# Fitting a minibinder to GldC

The starting design was a 92-residue minibinder with strands near its N-terminus and a helix further along. It had no reliably predicted position on its target, the gliding motility protein GldC from Chitinophaga.

Target sequence: MAKTSTIQIKVGLDDQRVPESIEWNATDTAQERMNKAKAMMVAFWDAQEKTALRIDLWTKDMMVDEMAEFFFQSMMTMADTFKRATQSTPYVSQADDIRDFAREFSRKFIETQKKEEQQK

Starting binder sequence: GPPFLIISFEKEGEALFVAASAEGDKIVLRVFVLDKEGNISEKLKAELTNEQFDAAIKKTLELYTKKPREAAKEIAEFLKEKGVKILKIFNN

Here is the predicted structure of the unmutated complex.
């Protein structure tokens, strides 16, 4: 029998079916402890269809600044993954393009946030 | 309100976005296609009950192998068969 590993994601919904909790773990057996999250981004690459299916979901208590930080960290780790996946190829430098974009994204978010605070 | 769920995929240079938001005690589903030139067009807007929402999401996830415009059409047809209150359908 082939060995498998399981990732479990449980989404708690309120009465209006809006996510209010996200719990997850990675285990072959049931464990009492689940990790908690306020947001998730999942992507699946279907090589036959050449399609990336994405599921983005977040709980109702996710804050805007938390979302911005989540996007920033997600872009930075995607850059690291791309660098590792393309090591020893001419494409490896494009990881830096992703990092540069992520830093610009964060800089602009902070600048906009400061302007909103000053207008009060 | 803002969406709480987005399902999206890209095929042959076009993309489908299916977004869900809460509006009072209803769920509003909106379906968009992004074309090769970067233009976004809304294909469908509908009000869903909780049961209809579950069915709509399941259907959407089955369609990621289709071209975005075909998927949008199939979602609209599926929702009509379910008796969904459709607020707007946008034809191409």
């Amino acid at each position: 029998m082939a060995k498998t590993s399981t990732i479990q994601i449980k989404v708690g919904l309120d009465d209006q079916r809006v996510p209010e909790s996200i719990e997850w773990n990675a285990t072959d057996t049931a464990q009492e402890r689940m990790n908690k999250a306020k947001a998730m981004m999942v992507a699946f690459w279907d090589a036959q269809e050449k399609t990336a299916l994405r599921i983005d979901l977040w709980t109702k208590d996710m804050m805007v600044d938390e979302m911005a930080e989540f996007f920033f960290q997600s872009m930075m780790t995607m850059a690291d993954t791309f660098k590792r996946a393309t090591q020893s190829t001419p494409y490896v430098s494009q990881a830096d393009d992703i990092r540069d974009f992520a830093r610009e994204f964060s800089r602009k978010f902070i600048e906009t946030q400061k302007k909103e605070e000053q207008q009060k | 309100g803002p969406p709480f769920l987005i399902i999206s995929f890209e095929k042959e240079g076009e993309a489908l976005f299916v977004a869900a938001s809460a509006e009072g005690d209803k769920i509003v589903l909106r379906v968009f296609v992004l074309d090769k030139e970067g233009n976004i067009s809304e294909k469908l807007k509908a009000e869903l009950t909780n049961e209809q929402f579950d069915a709509a999401i399941k259907k959407t996830l089955e369609l990621y192998t289709k071209k975005p415009r075909e998927a949008a059409k199939e979602i609209a047809e599926f929702l009509k068969e379910k008796g969904v209150k459709i607020l707007k359908i946008f034809n191409n």

Every structure and effect described here was computed, not measured. Each step edited the working design, meaning the best binder up to that point, and was judged against it.

## The binder's first strand and position 64

The run began with L5F/Y64M, in the binder's first strand and the loop beyond its helix. Without a settled pose, neither old residue had assignable contacts. Basically, the pair reduced predicted binding and was dropped. The variant could not be placed either, so no contact explained the loss.

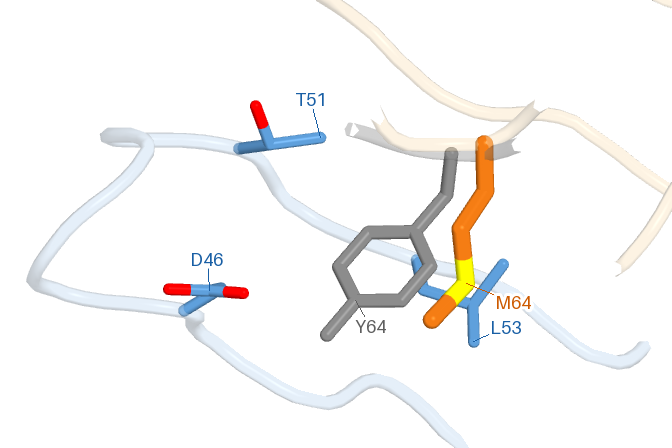
Binder edit Y64M with target D46, T51 and L53, showing the old side chain in gray, the new one in orange and target residues in blue. These views use one predicted model apiece and draw its polar contacts as dashes; the text follows the consensus of the predictions, so the two can differ.

F9I exchanged an aromatic ring in the first strand, with no known partner yet, for a smaller, branched side chain. The result was probably a worse binder. Its docking stayed uncertain, leaving the cause open.

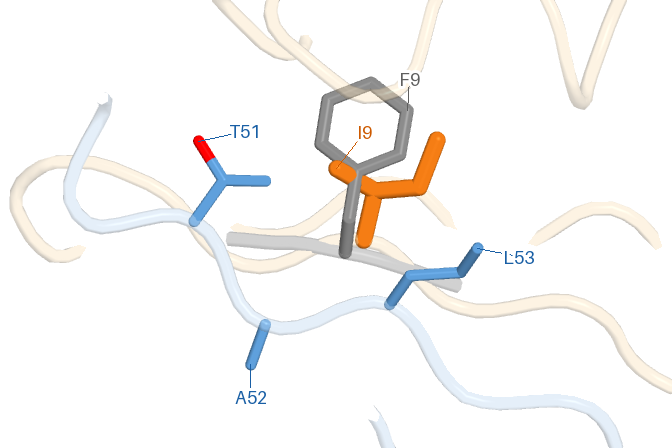
Binder edit F9I with target T51, A52 and L53.

L5V/D54G/Y64F shortened the strand leucine, removed an acid from the helix and took the hydroxyl off the loop tyrosine, all at positions without defined contacts. Against GldC, this form was predicted to perform worse than the working design. No pose emerged. Glycine generally destabilizes helices, but its share could not be separated.

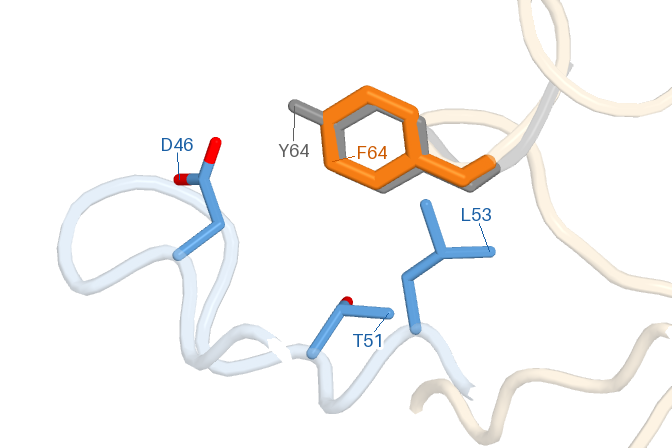
Binder edit Y64F with target D46, T51 and L53.

S8G/K11A/Y64L trimmed two polar side chains in the first strand and made the loop residue aliphatic. Again, the old residues had no established partners. The variant was expected to bind less strongly, and the model still offered no dependable interface to interpret.

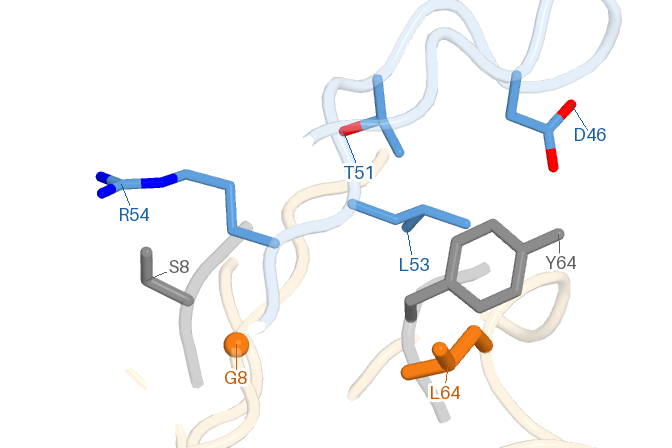
Binder edits Y64L and S8G with target D46, T51, L53 and R54.

L5M/I7Q put a flexible methionine and a polar glutamine in place of two first-strand hydrophobes whose contacts were unknown. Its effect was to lower predicted binding, with the binder still unplaced. The starting sequence remained the working design.

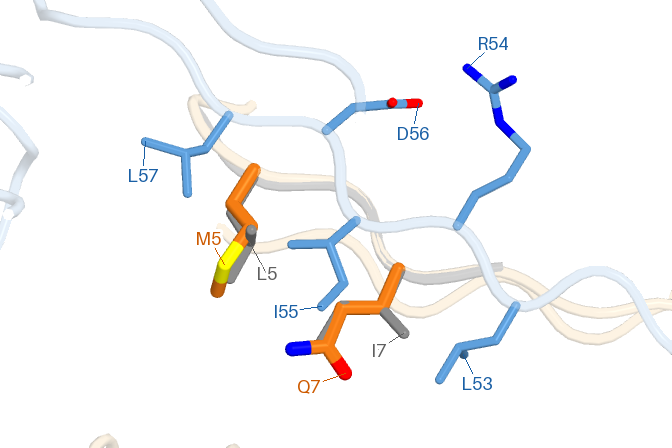
Binder edits L5M and I7Q with target L53, R54, I55, D56 and L57.

## The start of the helix and the loop at position 25

N50P replaced an asparagine with no assignable contacts at the start of the binder's helix. This was probably a better binder, and it became the working design. The complex now had a credible pose, with P50 resting against target R17, in a loop of GldC. Proline restricts the backbone and is well tolerated in a helix's first turn, so it may have steadied this end while offering a nonpolar surface to the arginine.

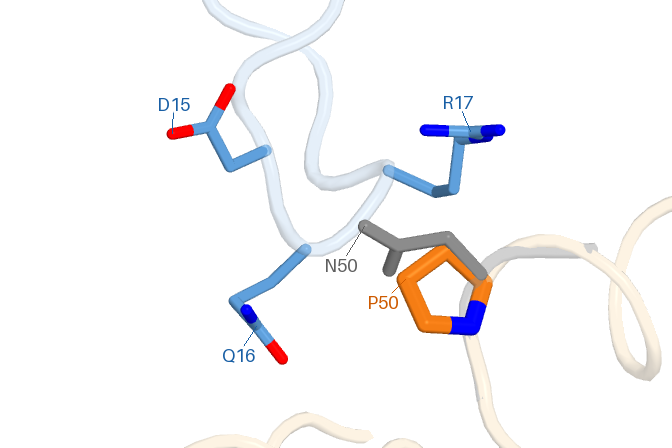
Binder edit N50P with target D15, Q16 and R17.

D25Y/P50Y introduced tyrosines at a loop aspartate that grazed target Q16 and at the proline lying against target R17. This form fared worse in the prediction and was not kept. Y25 packed against target Q16, and Y50 against target L13 and R17. However, binder F4 and F53 lost their packing with that arginine, and binder D54 lost its salt bridge to it. The added bulk plausibly displaced the arginine from a better set of partners.

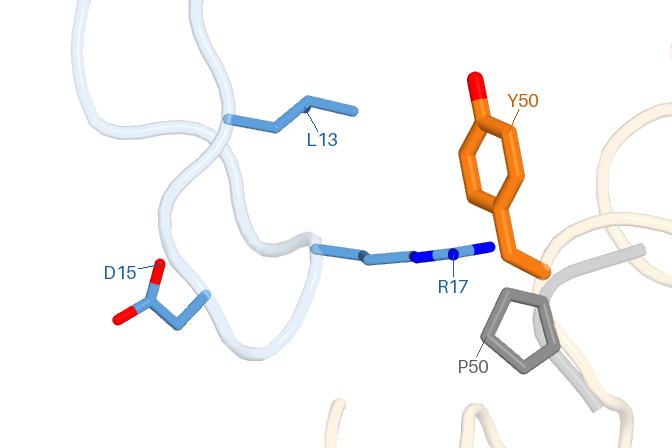
Binder edit P50Y with target L13, D15 and R17.

## The loop beyond the helix

Y64H altered a binder tyrosine that, in the docked design, hydrogen-bonded to target D46 and packed against target D46 and L53. The variant was predicted to bind less strongly. Histidine kept the hydrogen bond and the L53 contact but no longer packed against D46, and binder F9 came away from target T51. The hydrogen bond alone was apparently not enough, and the larger ring seemed to help seat this end of the interface.

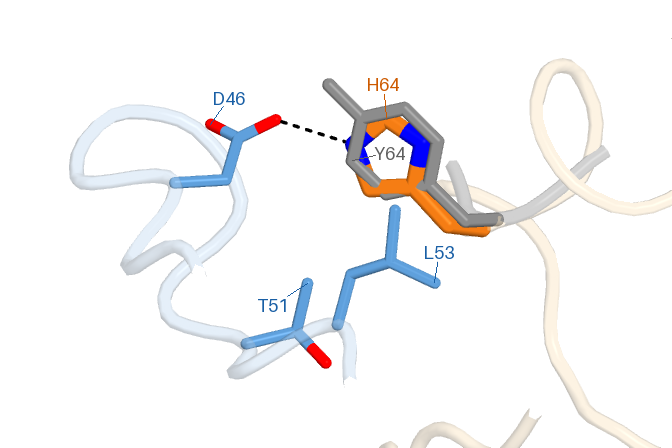
Binder edit Y64H with target D46, T51 and L53.

E51A/Y64R removed a helix glutamate that only brushed target R17 and replaced the same tyrosine on target D46 and L53. Together they cut predicted binding sharply, and the pose became uncertain again. Arginine might look a natural partner for an aspartate, but it lacks tyrosine's aromatic ring. Losing an acid near target R17 could also have mattered.

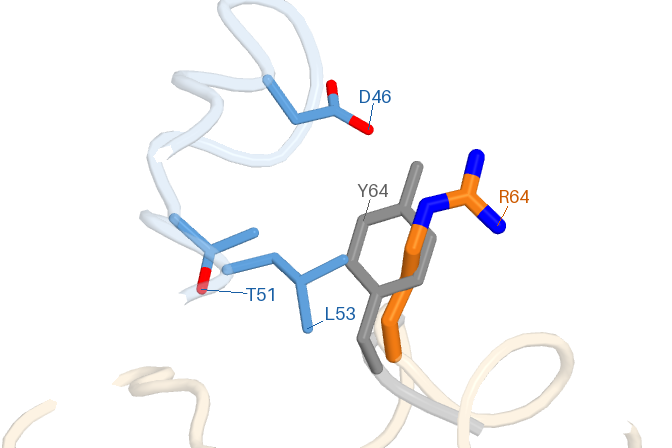
Binder edit Y64R with target D46, T51 and L53.

## Around the target's Q16 and R17

F4Y/D25G added a hydroxyl to one binder residue and stripped the side chain from another. F4, in the first strand, packed against target R17, V18 and P19 and shared a backbone hydrogen bond with target W58, while D25 skimmed target Q16. The pair probably made a better binder and was carried forward. Y4 retained all those contacts and added a hydrogen bond to the backbone of target Q16, which G25 still touched only lightly. The new bond was a plausible cause, although glycine may also have eased the binder's loop.

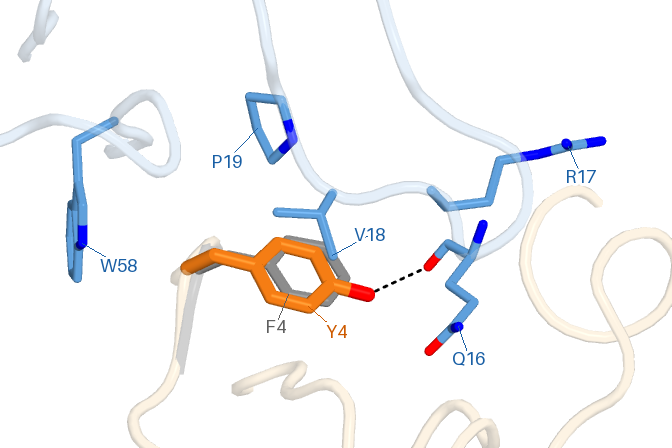
Binder edit F4Y with target Q16, R17, V18, P19 and W58.

A22S added a hydroxyl to a second-strand alanine in slight contact with target Q16 and V18. In the model it performed on a par with the working design, so alanine stayed. Serine kept only the faint V18 contact, and binder Y64 lost its packing with target T51. The hydroxyl found no partner across the interface and so seemed to offer little.

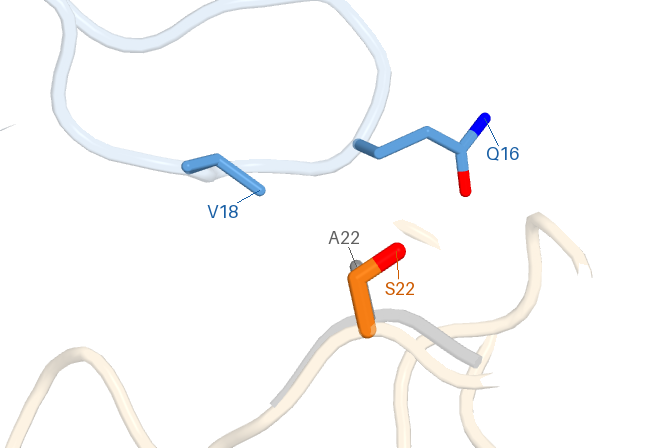
Binder edit A22S with target Q16 and V18.

F53D put an acid in place of the helix phenylalanine that lay against target R17. The variant was predicted to bind far less strongly, and it could no longer be placed with confidence. Opposite charge was evidently no substitute for the ring. An aromatic side chain can support an arginine's aliphatic stem or flat guanidinium group, and this one may also have stabilized the binder's own core.

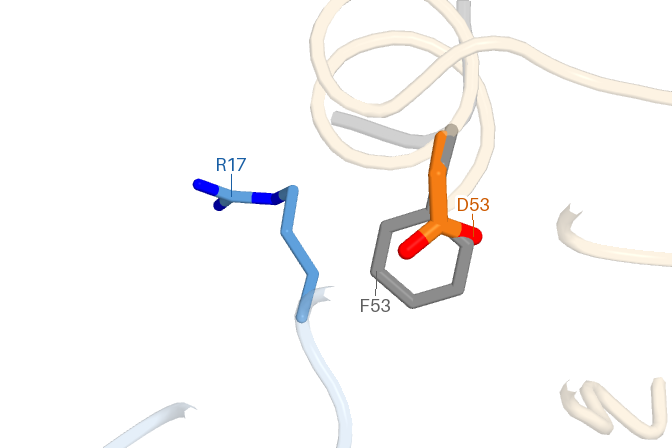
Binder edit F53D with target R17.

L5M/K26W/I27R changed the leucine packed against target L57 and two third-strand residues: K26, at the fringe of target Q16, and I27, packed against target Q16 and R17. The combination greatly reduced predicted binding. M5 only grazed target D56 and L57, and W26 had no lasting contact. R27 packed against target R17 and hydrogen-bonded to its backbone, but brought two positive charges together. Binder Y4 and F53 both let go of that arginine, and Y4 lost its bond to target Q16. Repulsion was a likely contributor, though I27R was never tested alone.

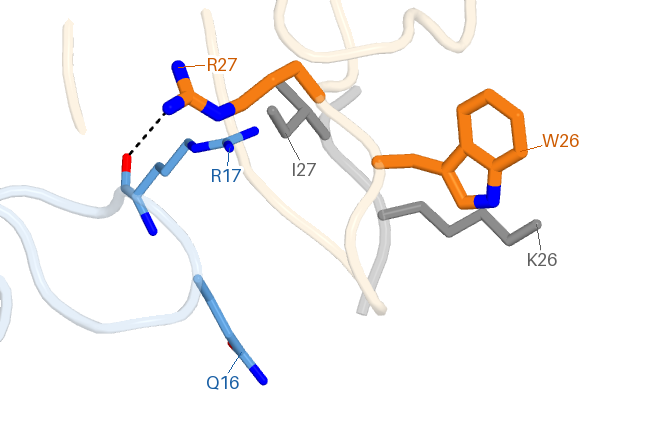
Binder edits I27R and K26W with target Q16 and R17.

## The paired strands and their surroundings

L5I/I7S/E10Y reworked the binder's first strand. L5 sat against target L57, I7 lightly touched target L53 and R54, and E10 brushed target K50, T51 and A52. This was probably a worse binder. I5 reached target P19 as well as L57, S7 remained marginal, and Y10 made a backbone hydrogen bond to target T51. Binder Y4 gained packing against target W58 but lost its backbone bond to it, along with its bond to target Q16 and packing with target R17. The strand seemed to have shifted, giving up more than it gained.

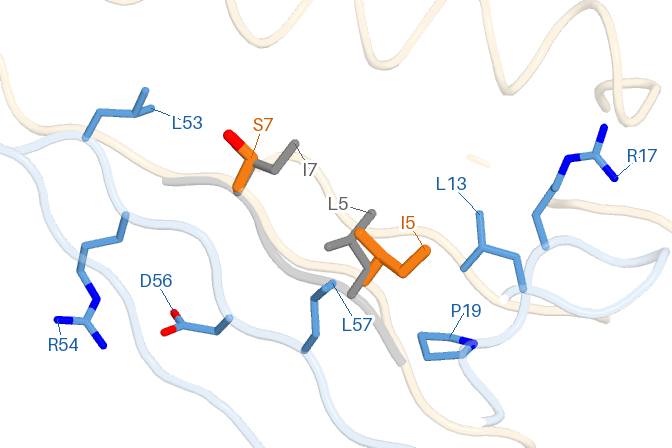
Binder edits L5I and I7S with target L13, R17, P19, L53, R54, D56 and L57.

L5F/D54L enlarged the leucine on target L57 and replaced the helix aspartate that formed a salt bridge with target R17. This form performed far worse than the working design in the prediction. F5 still packed against L57, but L54 scarcely reached the arginine, and binder Y64 slipped off target T51. The missing salt bridge was the most obvious explanation, though the phenylalanine could have contributed.

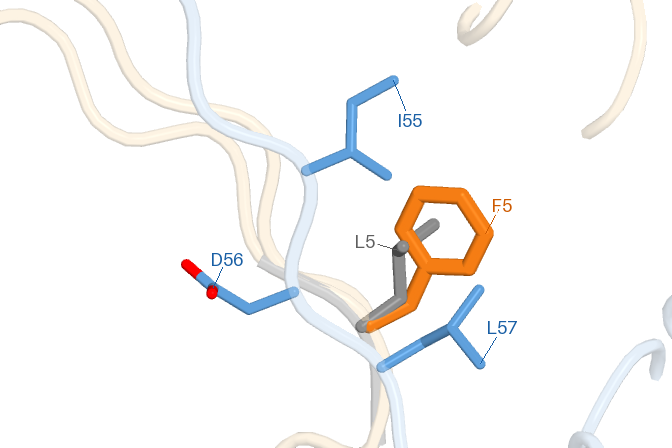
Binder edit L5F with target I55, D56 and L57.

E10M/A22V/L34M made one edit in each of three binder strands. E10 was near target K50, T51 and A52, A22 just reached target Q16 and V18, and L34 had no consistent target contact. The variant was expected to bind more strongly and became the working design. V22 now packed against target Q16, whereas M10 only grazed target T51 and A52 and M34 stayed off the interface. Binder F9 lost its packing with target L53. Valine suits a strand and may have filled space beside the glutamine, but no variant isolated it.

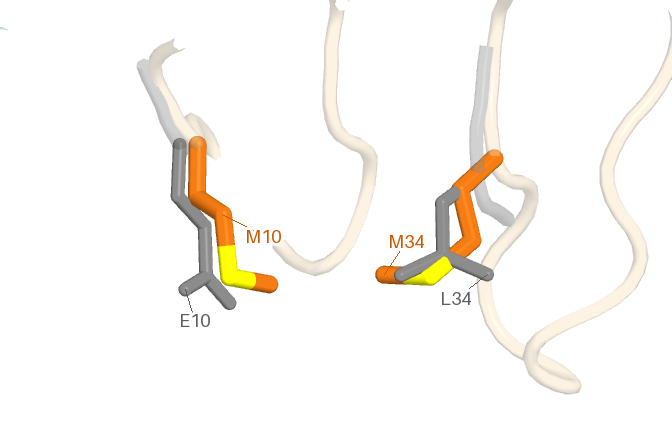
Binder edits E10M and L34M, with no target residue close enough to draw.

L29I/A55L changed a third-strand leucine and a helix alanine, neither in regular contact with GldC. Basically, this left predicted binding as it was, and the edits were not adopted. The new side chains stayed clear of the target too, which probably explained the indifference.

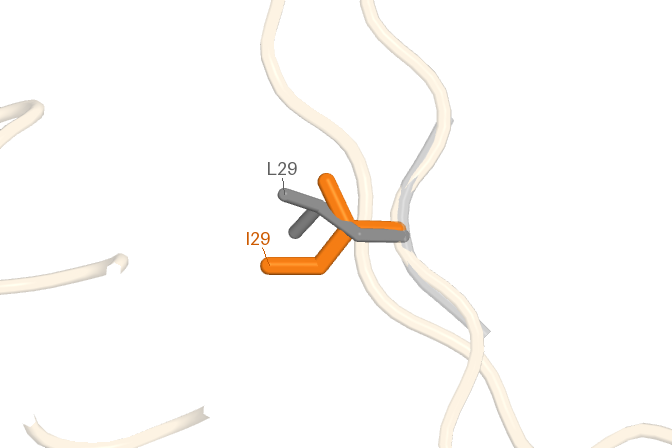
Binder edit L29I, with no target residue close enough to draw.

## What GldC wants from a binder

The best design carried F4Y/E10M/A22V/D25G/L34M/N50P. It had a confidently modelled interface and far better predicted binding than the start.

Final binder sequence: GPPYLIISFMKEGEALFVAASVEGGKIVLRVFVMDKEGNISEKLKAELTPEQFDAAIKKTLELYTKKPREAAKEIAEFLKEKGVKILKIFNN

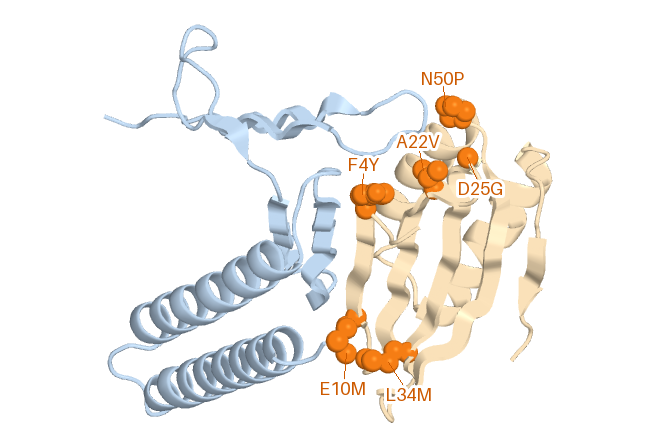
The whole final complex, with the target in pale blue, the binder in pale orange and the side chains that differ from the start as orange spheres.

The predictions favored a binder that paired with a target strand and held on at both ends. Binder Y4, I6 and S8 made backbone hydrogen bonds to target W58, D56 and R54, respectively. Beside them, binder L5 and L61 made hydrophobic contacts with target L57 and I55.

At one end, target R17 was best served by nonpolar packing plus an acid: binder I27, P50 and the ring of F53, with D54 forming the salt bridge. Binder V22 and I27 packed against target Q16, and the backbone of binder G25 hydrogen-bonded to it. Binder Y4 covered target V18 and P19, although its earlier bond to Q16 was absent from the final model.

At the other end, the predictions favored a large aromatic hydrogen-bond donor, binder Y64, which bonded to target D46 and packed against it and target T51 and L53. Binder F9 also lay against T51. Target E49 took a salt bridge and a bond to its backbone from binder K11, and packing from binder T65.

The predictions argued against replacing binder F53 with an acid or Y64 with histidine. Less directly, since the edits came in groups, they also disfavored bulky rings at binder positions 25 and 50, a positive charge at 27, loss of the acid at 54, and changes that pulled the first strand away from target W58.